Side-chain swaps in an antibody Fv against a DUF3310 protein

The target is a DUF3310 domain-containing protein from Bacillota.

Target sequence, possibly one domain of the protein: MKSDGMAVNQKHYQFAPVEPIEILQMYLDPKEFQGFLLGNVLKYLLRLGRKDEAEKEVDKAFQYLLWLRQAVNGENINPREK

Starting Fv, numbered sequentially along each chain: VH: EVQLVQSGAEVKKPGESLKISCKGSGYNFDISVLGWVRQMPGKGLEWMGIIDVYASPARYSPSFQGQVTISADKSITTAYLQWSSLKASDTAMYYCARGDVGVSGNGFSLWGQGTLVTVSS VL: DIVMTQTPLSSPVTLGQPASISCRSSQSVDFQNKKTYLSWLQQRPGQPPRLLIYEASNRFSGVPDRFSGSGAGTDFTLKISRVEAEDVGVYYCMQSLDYPRTFGGGTKVEIK

Every structure and every effect on binding described here comes from computation rather than experiment.

The first mutant combines VL S61I and VL L97N. Ser61, in CDR-L2, has no lasting contact with the target, while Leu97, in CDR-L3, rests against target Pro30. Predicted binding is sharply reduced, and the complex cannot be modelled with confidence. A polar amide is plausibly a poor substitute for leucine against a nonpolar proline ring, though either swap could be responsible.

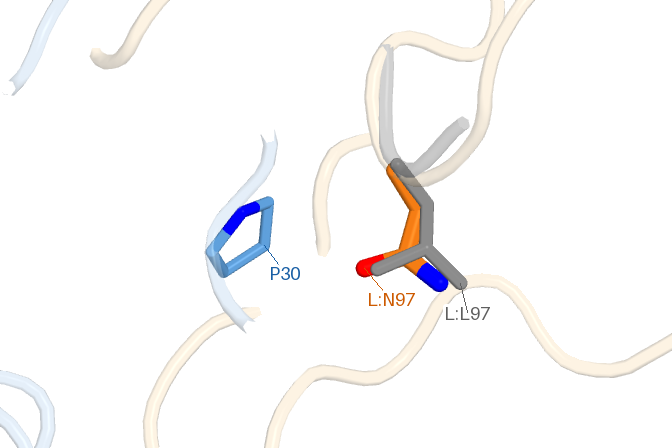
VL L97N near target Pro30, with the mutant laid onto the earlier pose, the old side chain in gray, the new in orange and the target in blue. These views use one predicted model apiece and draw its polar contacts as dashes; the description keeps to bonds found in a majority of the models.

Again from the starting design, VH D52E is paired with VL S61W. Asp52, in CDR-H2, lies against target Ile23, and the serine has no steady partner. The pair is predicted to be severely damaging, and no reliable binding arrangement emerges. The longer glutamate may crowd the interface, but both mutants so far put a large hydrophobic residue at VL 61, which is another possible cause.

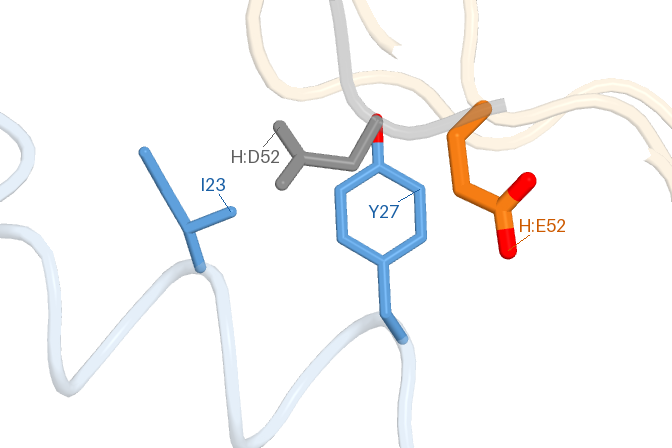
VH D52E with target Ile23 and Tyr27.

Next come VH V101Y and VL Y99V. Val101, in CDR-H3, touches target Val18, Glu22 and Met26. Tyr99, in CDR-L3, lies against target Tyr27 and Asp29, hydrogen bonding to the backbone of the former and, through its own backbone, to the latter. Predicted binding is essentially unchanged, so the starting design remains the incumbent. VH Tyr101 loses Val18, and VL Val99 holds only Asp29. The Fv shifts, however, and VH Arg59 gains a bond to the target Tyr27 backbone and a salt bridge to Asp29, which may compensate.

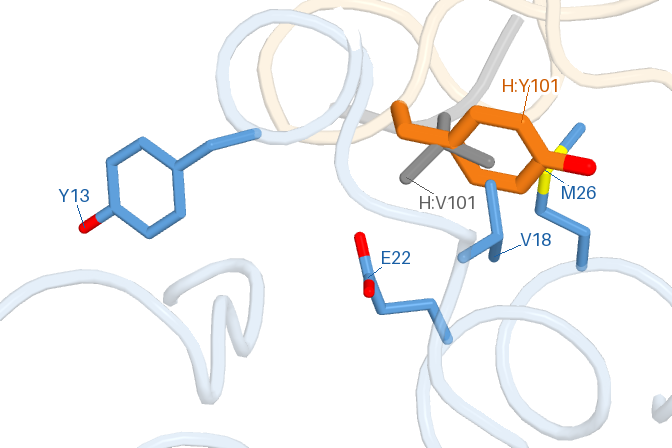
VH V101Y with target Tyr13, Val18, Glu22 and Met26.

Another mutant carries VH P57L and VL Q32N. The backbone of Pro57, in CDR-H2, hydrogen bonds to target Tyr27, and Gln32, in CDR-L1, bonds to target Gln34. Predicted affinity is higher, and this mutant becomes the incumbent. VH Leu57 now presses against the tyrosine, while VL Asn32 bonds to the backbone of target Val72. In the adjusted pose, VH Ile31 meets target Val18, Glu19 and Pro20, and VH Asp52 and Tyr54 leave target Ile23. Covering an aromatic ring with leucine is a likely benefit, although the swaps are not tested apart.

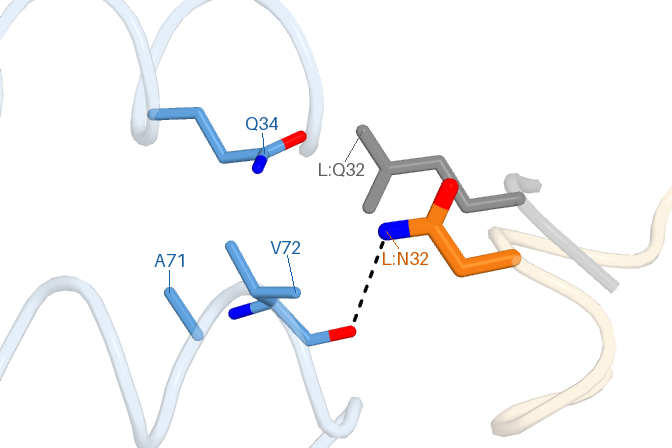
VL Q32N with target Gln34, Ala71 and Val72.

On this background, VH D52A joins VL Y99T. VH Asp52 now sits against target Tyr27, and VL Tyr99 touches target Asp29 and bonds to it through the backbone. Predicted binding is improved, and both swaps are carried forward. Ala52 keeps the tyrosine contact, while Thr99 adds a side-chain hydrogen bond to Asp29. The Fv moves again: VH Tyr54 trades target Pro20 for Val18 and Ile23, VH Ile31 leaves Glu19 and Pro20, and VH Val101 reaches target Asn76. Alanine may spare the cost of burying a charge, and threonine offers a hydroxyl suited to a carboxylate.

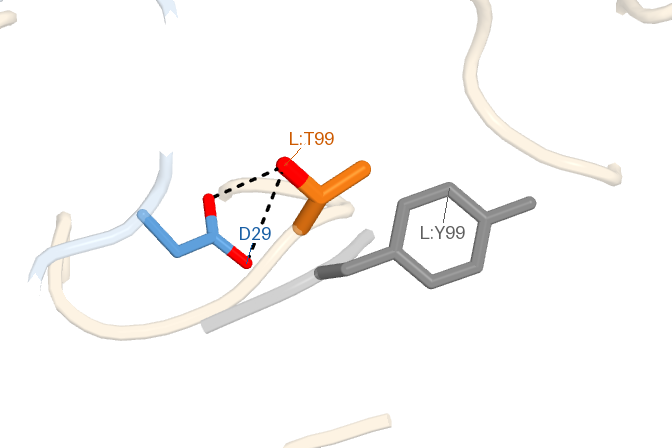
VL Y99T with target Asp29.

The swaps VH N28L and VL K34T alter the first CDR of each chain, where Asn28 touches target Tyr13 and Lys34 touches target Asn73. Predicted affinity is lower, and the incumbent stands. VH Leu28 only grazes target Tyr13, Gln14 and Phe15, while VL Thr34 retains Asn73. A change of pose also removes a hydrogen bond that VL Asn32 makes to target Gln34 in the incumbent, so part of the cost may be indirect.

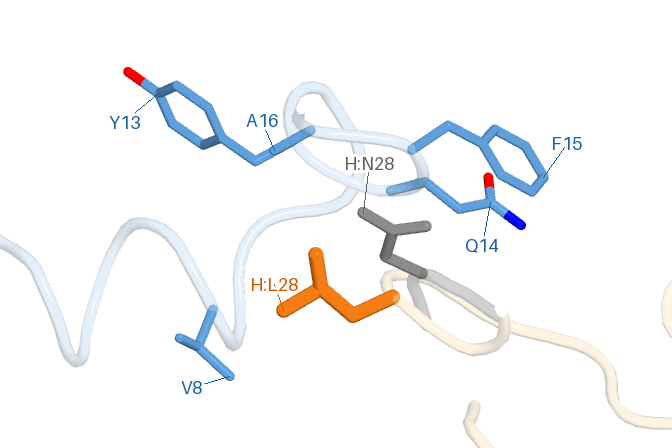
VH N28L with target Val8, Tyr13, Gln14, Phe15 and Ala16.

VH S32T in CDR-H1 and VH D100Y in CDR-H3 replace residues that merely brush target Met26. The pair is predicted to be tolerated, without benefit, and is not kept. Thr32 has no steady contact, whereas Tyr100 reaches target Met6 and Gln10. As the Fv shifts, VH Ile31 and Val101 gain target Tyr13 and VH Ser104 gains Gln25, but Val101 loses its packing and backbone bond to target Asn76. Gains and losses appear to cancel.

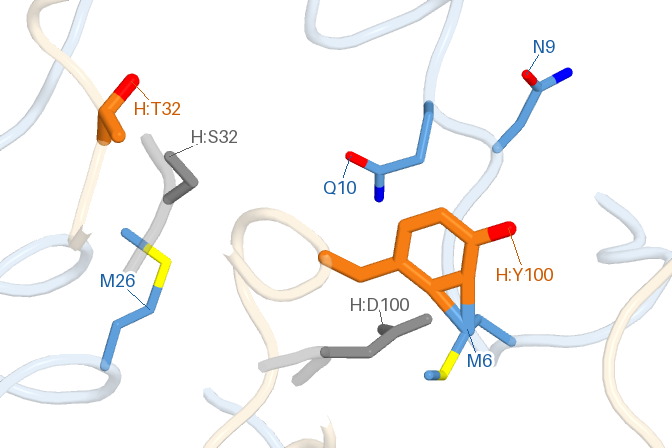
VH D100Y and S32T with target Met6, Asn9, Gln10 and Met26.

The following mutant combines VH G99M with VL N32L. Gly99, in CDR-H3, is in marginal contact with target Met26, while VL Asn32 hydrogen bonds to target Gln34 and the Val72 backbone. Predicted binding is reduced, and both swaps are dropped. The methionine still only skims Met26, the leucine simply leans on Val72, and VH Tyr54 loses target Val18. Since a leucine side chain cannot hydrogen bond, leaving those polar groups unpartnered is a likely cost.

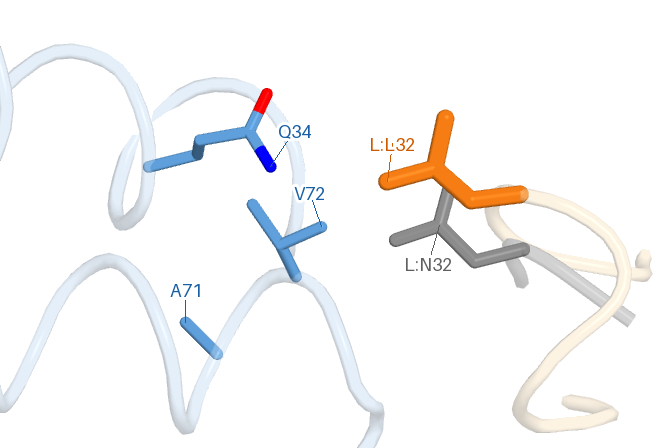
VL N32L with target Gln34, Ala71 and Val72.

Within CDR-H1, VH Y27F and D30T change a tyrosine that lightly touches target Val8 and an aspartate that lightly touches target Val18 and Ile23. Predicted affinity is about the same, leaving the incumbent in place. VH Phe27 grazes target Tyr13, Thr30 grazes Val18, and VH Val101 picks up target Gln25. Neither the lost hydroxyl nor the lost charge seems important at this fringe.

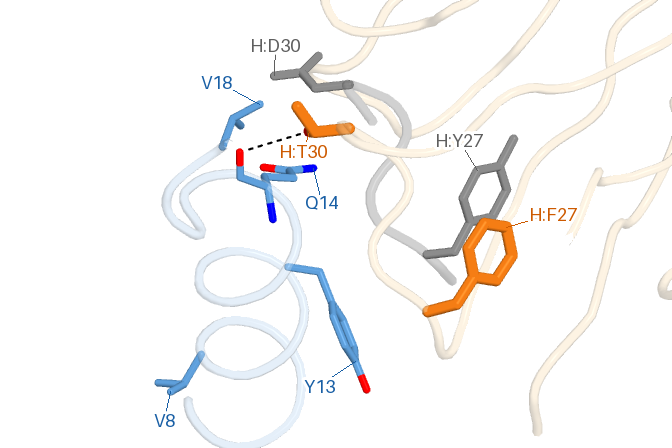
VH Y27F and D30T with target Val8, Tyr13, Gln14 and Val18.

VH I31Y is then paired with VL T99N. Ile31, in CDR-H1, rests on target Val18, and VL Thr99 bonds to target Asp29 through both backbone and side chain. The combination is predicted to be damaging and is set aside. VH Tyr31 keeps Val18, adds target Glu22 and hydrogen bonds to target Arg80, but VL Asn99 retains only the backbone bond. Losing the threonine hydroxyl may outweigh the new contacts, or the bulky tyrosine may carry a cost of its own.

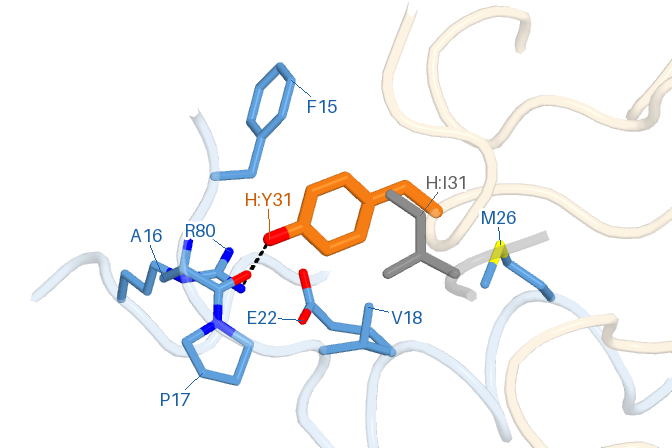
VH I31Y with target Phe15, Ala16, Pro17, Val18, Glu22, Met26 and Arg80.

In the mutant with VH S32I and Y54M, the outgoing serine brushes target Met26 and the outgoing CDR-H2 tyrosine covers target Val18 and Ile23. Predicted binding is unchanged overall, and neither swap is retained. Ile32 stays marginal, Met54 only grazes Ile23, and VH Val101 no longer packs against target Asn76. The thinner contacts do not explain the level result, though they suggest that the ring at VH 54 is dispensable.

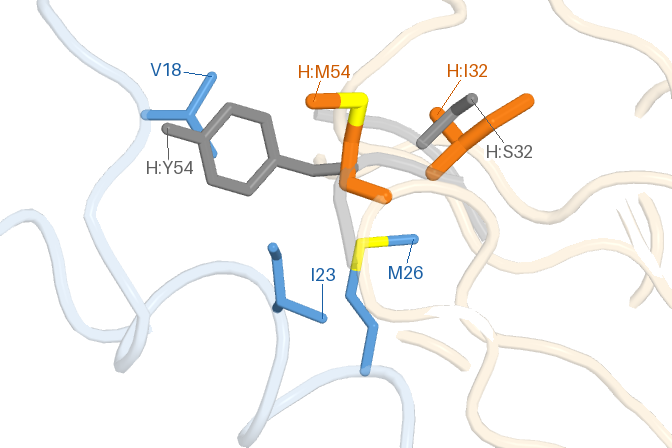
VH Y54M and S32I with target Val18, Ile23 and Met26.

VH A52R comes together with VL F31I. Ala52 adjoins target Tyr27, and Phe31, in CDR-L1, spans target Pro30, Lys31 and Gln34. Predicted affinity is much lower, so the incumbent holds. VH Arg52 still touches the tyrosine, but VL Ile31 falls short of Gln34. The pose changes, separating VH Tyr54 from target Val18 and VH Val101 from its packing on Asn76, and breaking the bond from VL Asn32 to Gln34. Arginine may be too long for a site that accepts alanine and aspartate, as glutamate may have been, and isoleucine lacks the broad face of phenylalanine.

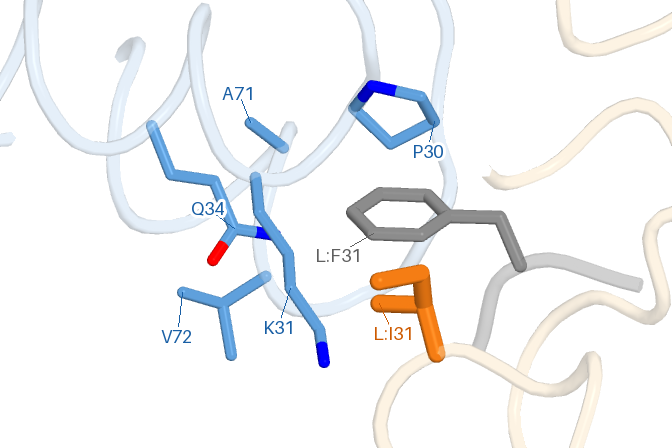
VL F31I with target Pro30, Lys31, Gln34, Ala71 and Val72.

The swaps VH G105P, in CDR-H3, and VL N33D, in CDR-L1, both replace residues without a persistent target contact. Together they are predicted to be advantageous, giving a new incumbent. Pro105 makes no steady contact either, but VL Asp33 settles against target Val72 and forms a backbone-to-backbone hydrogen bond with Gly74. In the shifted pose, VL Lys34 gains a bond to target Asn73, while VL Asn32 gives up its bond to Val72. A closer fit of CDR-L1 may explain the gain, as may stiffening of CDR-H3 by proline.

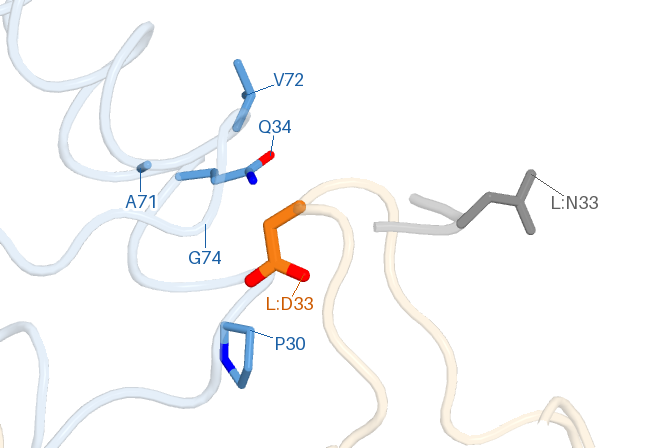
VL N33D with target Pro30, Gln34, Ala71, Val72 and Gly74, the old binder laid onto the new pose.

VL N32Q, which restores the starting glutamine, is combined with VL D98E. Asn32 bonds to target Gln34, while Asp98, in CDR-L3, forms a salt bridge with target Lys31 close to the like charge of target Asp29. Predicted affinity hardly moves, and the incumbent is kept. Gln32 preserves the hydrogen bond, and Glu98 has only glancing contact with either charged residue. Either amide seems to serve at VL 32, and the lost attraction at VL 98 may be offset by relieved repulsion.

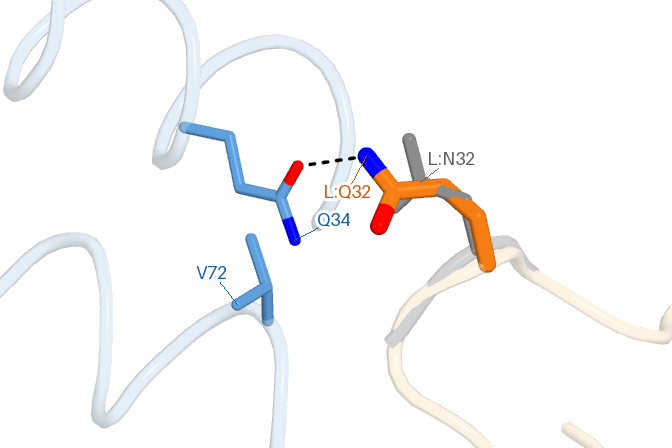
VL N32Q with target Gln34 and Val72.

VH N28P is accompanied by VL Y37H. VH Asn28 now lies against target Phe15, and Tyr37, in CDR-L1, against target Pro30. Predicted binding is much the same, and the swaps are not adopted. Pro28 touches target Tyr13 instead, His37 keeps Pro30, and VL Asp33 loses target Val72. The smaller histidine ring apparently offers the target proline an adequate surface.

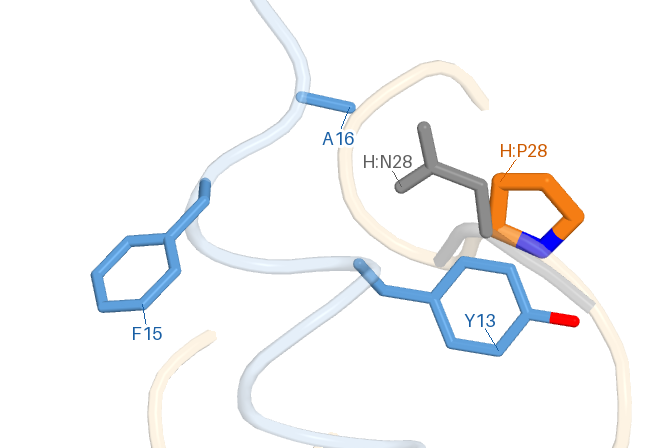
VH N28P with target Tyr13, Phe15 and Ala16.

VL N32D and K34N both fall in CDR-L1, where Asn32 bonds to target Gln34 and Lys34 touches and bonds to target Asn73. Predicted binding is reduced, and the incumbent remains. Asp32 keeps its bond, while Asn34 stays against Asn73 but bonds to the target Val72 backbone. VH Val101 trades its packing on target Met26 and Asn76 for Gln25, and VH Pro105 meets Gln25 and Asn76. The lost methionine contact may matter, as may the added negative charge beside VL Asp33.

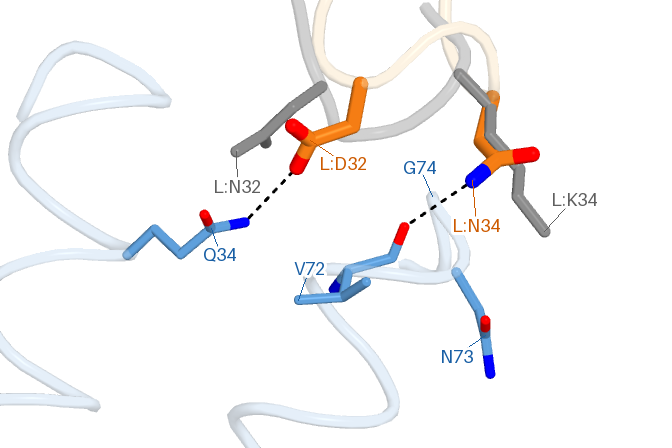
VL K34N and N32D with target Gln34, Val72, Asn73 and Gly74.

The best design overall carries VH D52A, P57L and G105P with VL Q32N, N33D and Y99T. Its predicted affinity is far higher than that of the starting Fv, and its interface is modelled with confidence.

Final Fv: VH: EVQLVQSGAEVKKPGESLKISCKGSGYNFDISVLGWVRQMPGKGLEWMGIIAVYASLARYSPSFQGQVTISADKSITTAYLQWSSLKASDTAMYYCARGDVGVSPNGFSLWGQGTLVTVSS VL: DIVMTQTPLSSPVTLGQPASISCRSSQSVDFNDKKTYLSWLQQRPGQPPRLLIYEASNRFSGVPDRFSGSGAGTDFTLKISRVEAEDVGVYYCMQSLDTPRTFGGGTKVEIK

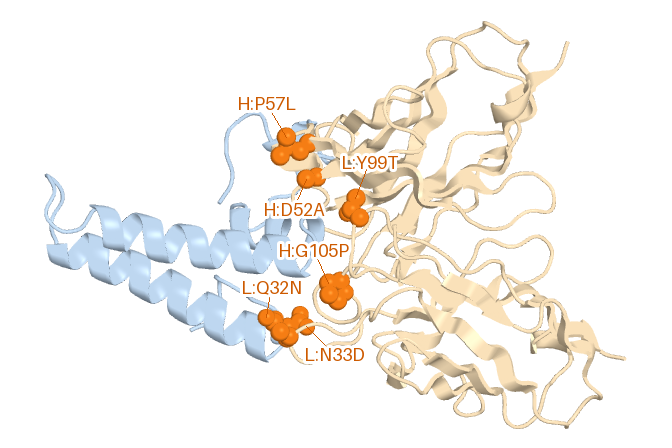
The final complex, with the target in pale blue, the Fv in pale orange and the side chains that differ from the start as orange spheres.

The predictions favor a nonpolar surround for target Met26 and Tyr27, supplied by VH Val33, Ile50, Leu57, Val101 and a small residue at VH 52. Target Pro30 is best met by rings at VL 31 and 37 and leucine at VL 97. The nearby charges call for polar partners: VH Arg59 for target Asp29 and Glu32, and a short hydroxyl side chain at VL 99 for Asp29. In CDR-L1, the models prefer a neutral amide at VL 32 facing target Gln34, with VL Asp33, Lys34 and Lys35 running along target Val72 to Gly74.

Because the swaps come in pairs, single-site preferences remain inferences. With that caution, the predictions argue against long charged residues at VH 52, bulky ones at VL 61, weakening the nonpolar cover of target Pro30, replacing VL Lys34, and giving up the side-chain hydrogen bonds at VL 32 and 99. Extra contacts toward the target's N-terminus bring no predicted gain.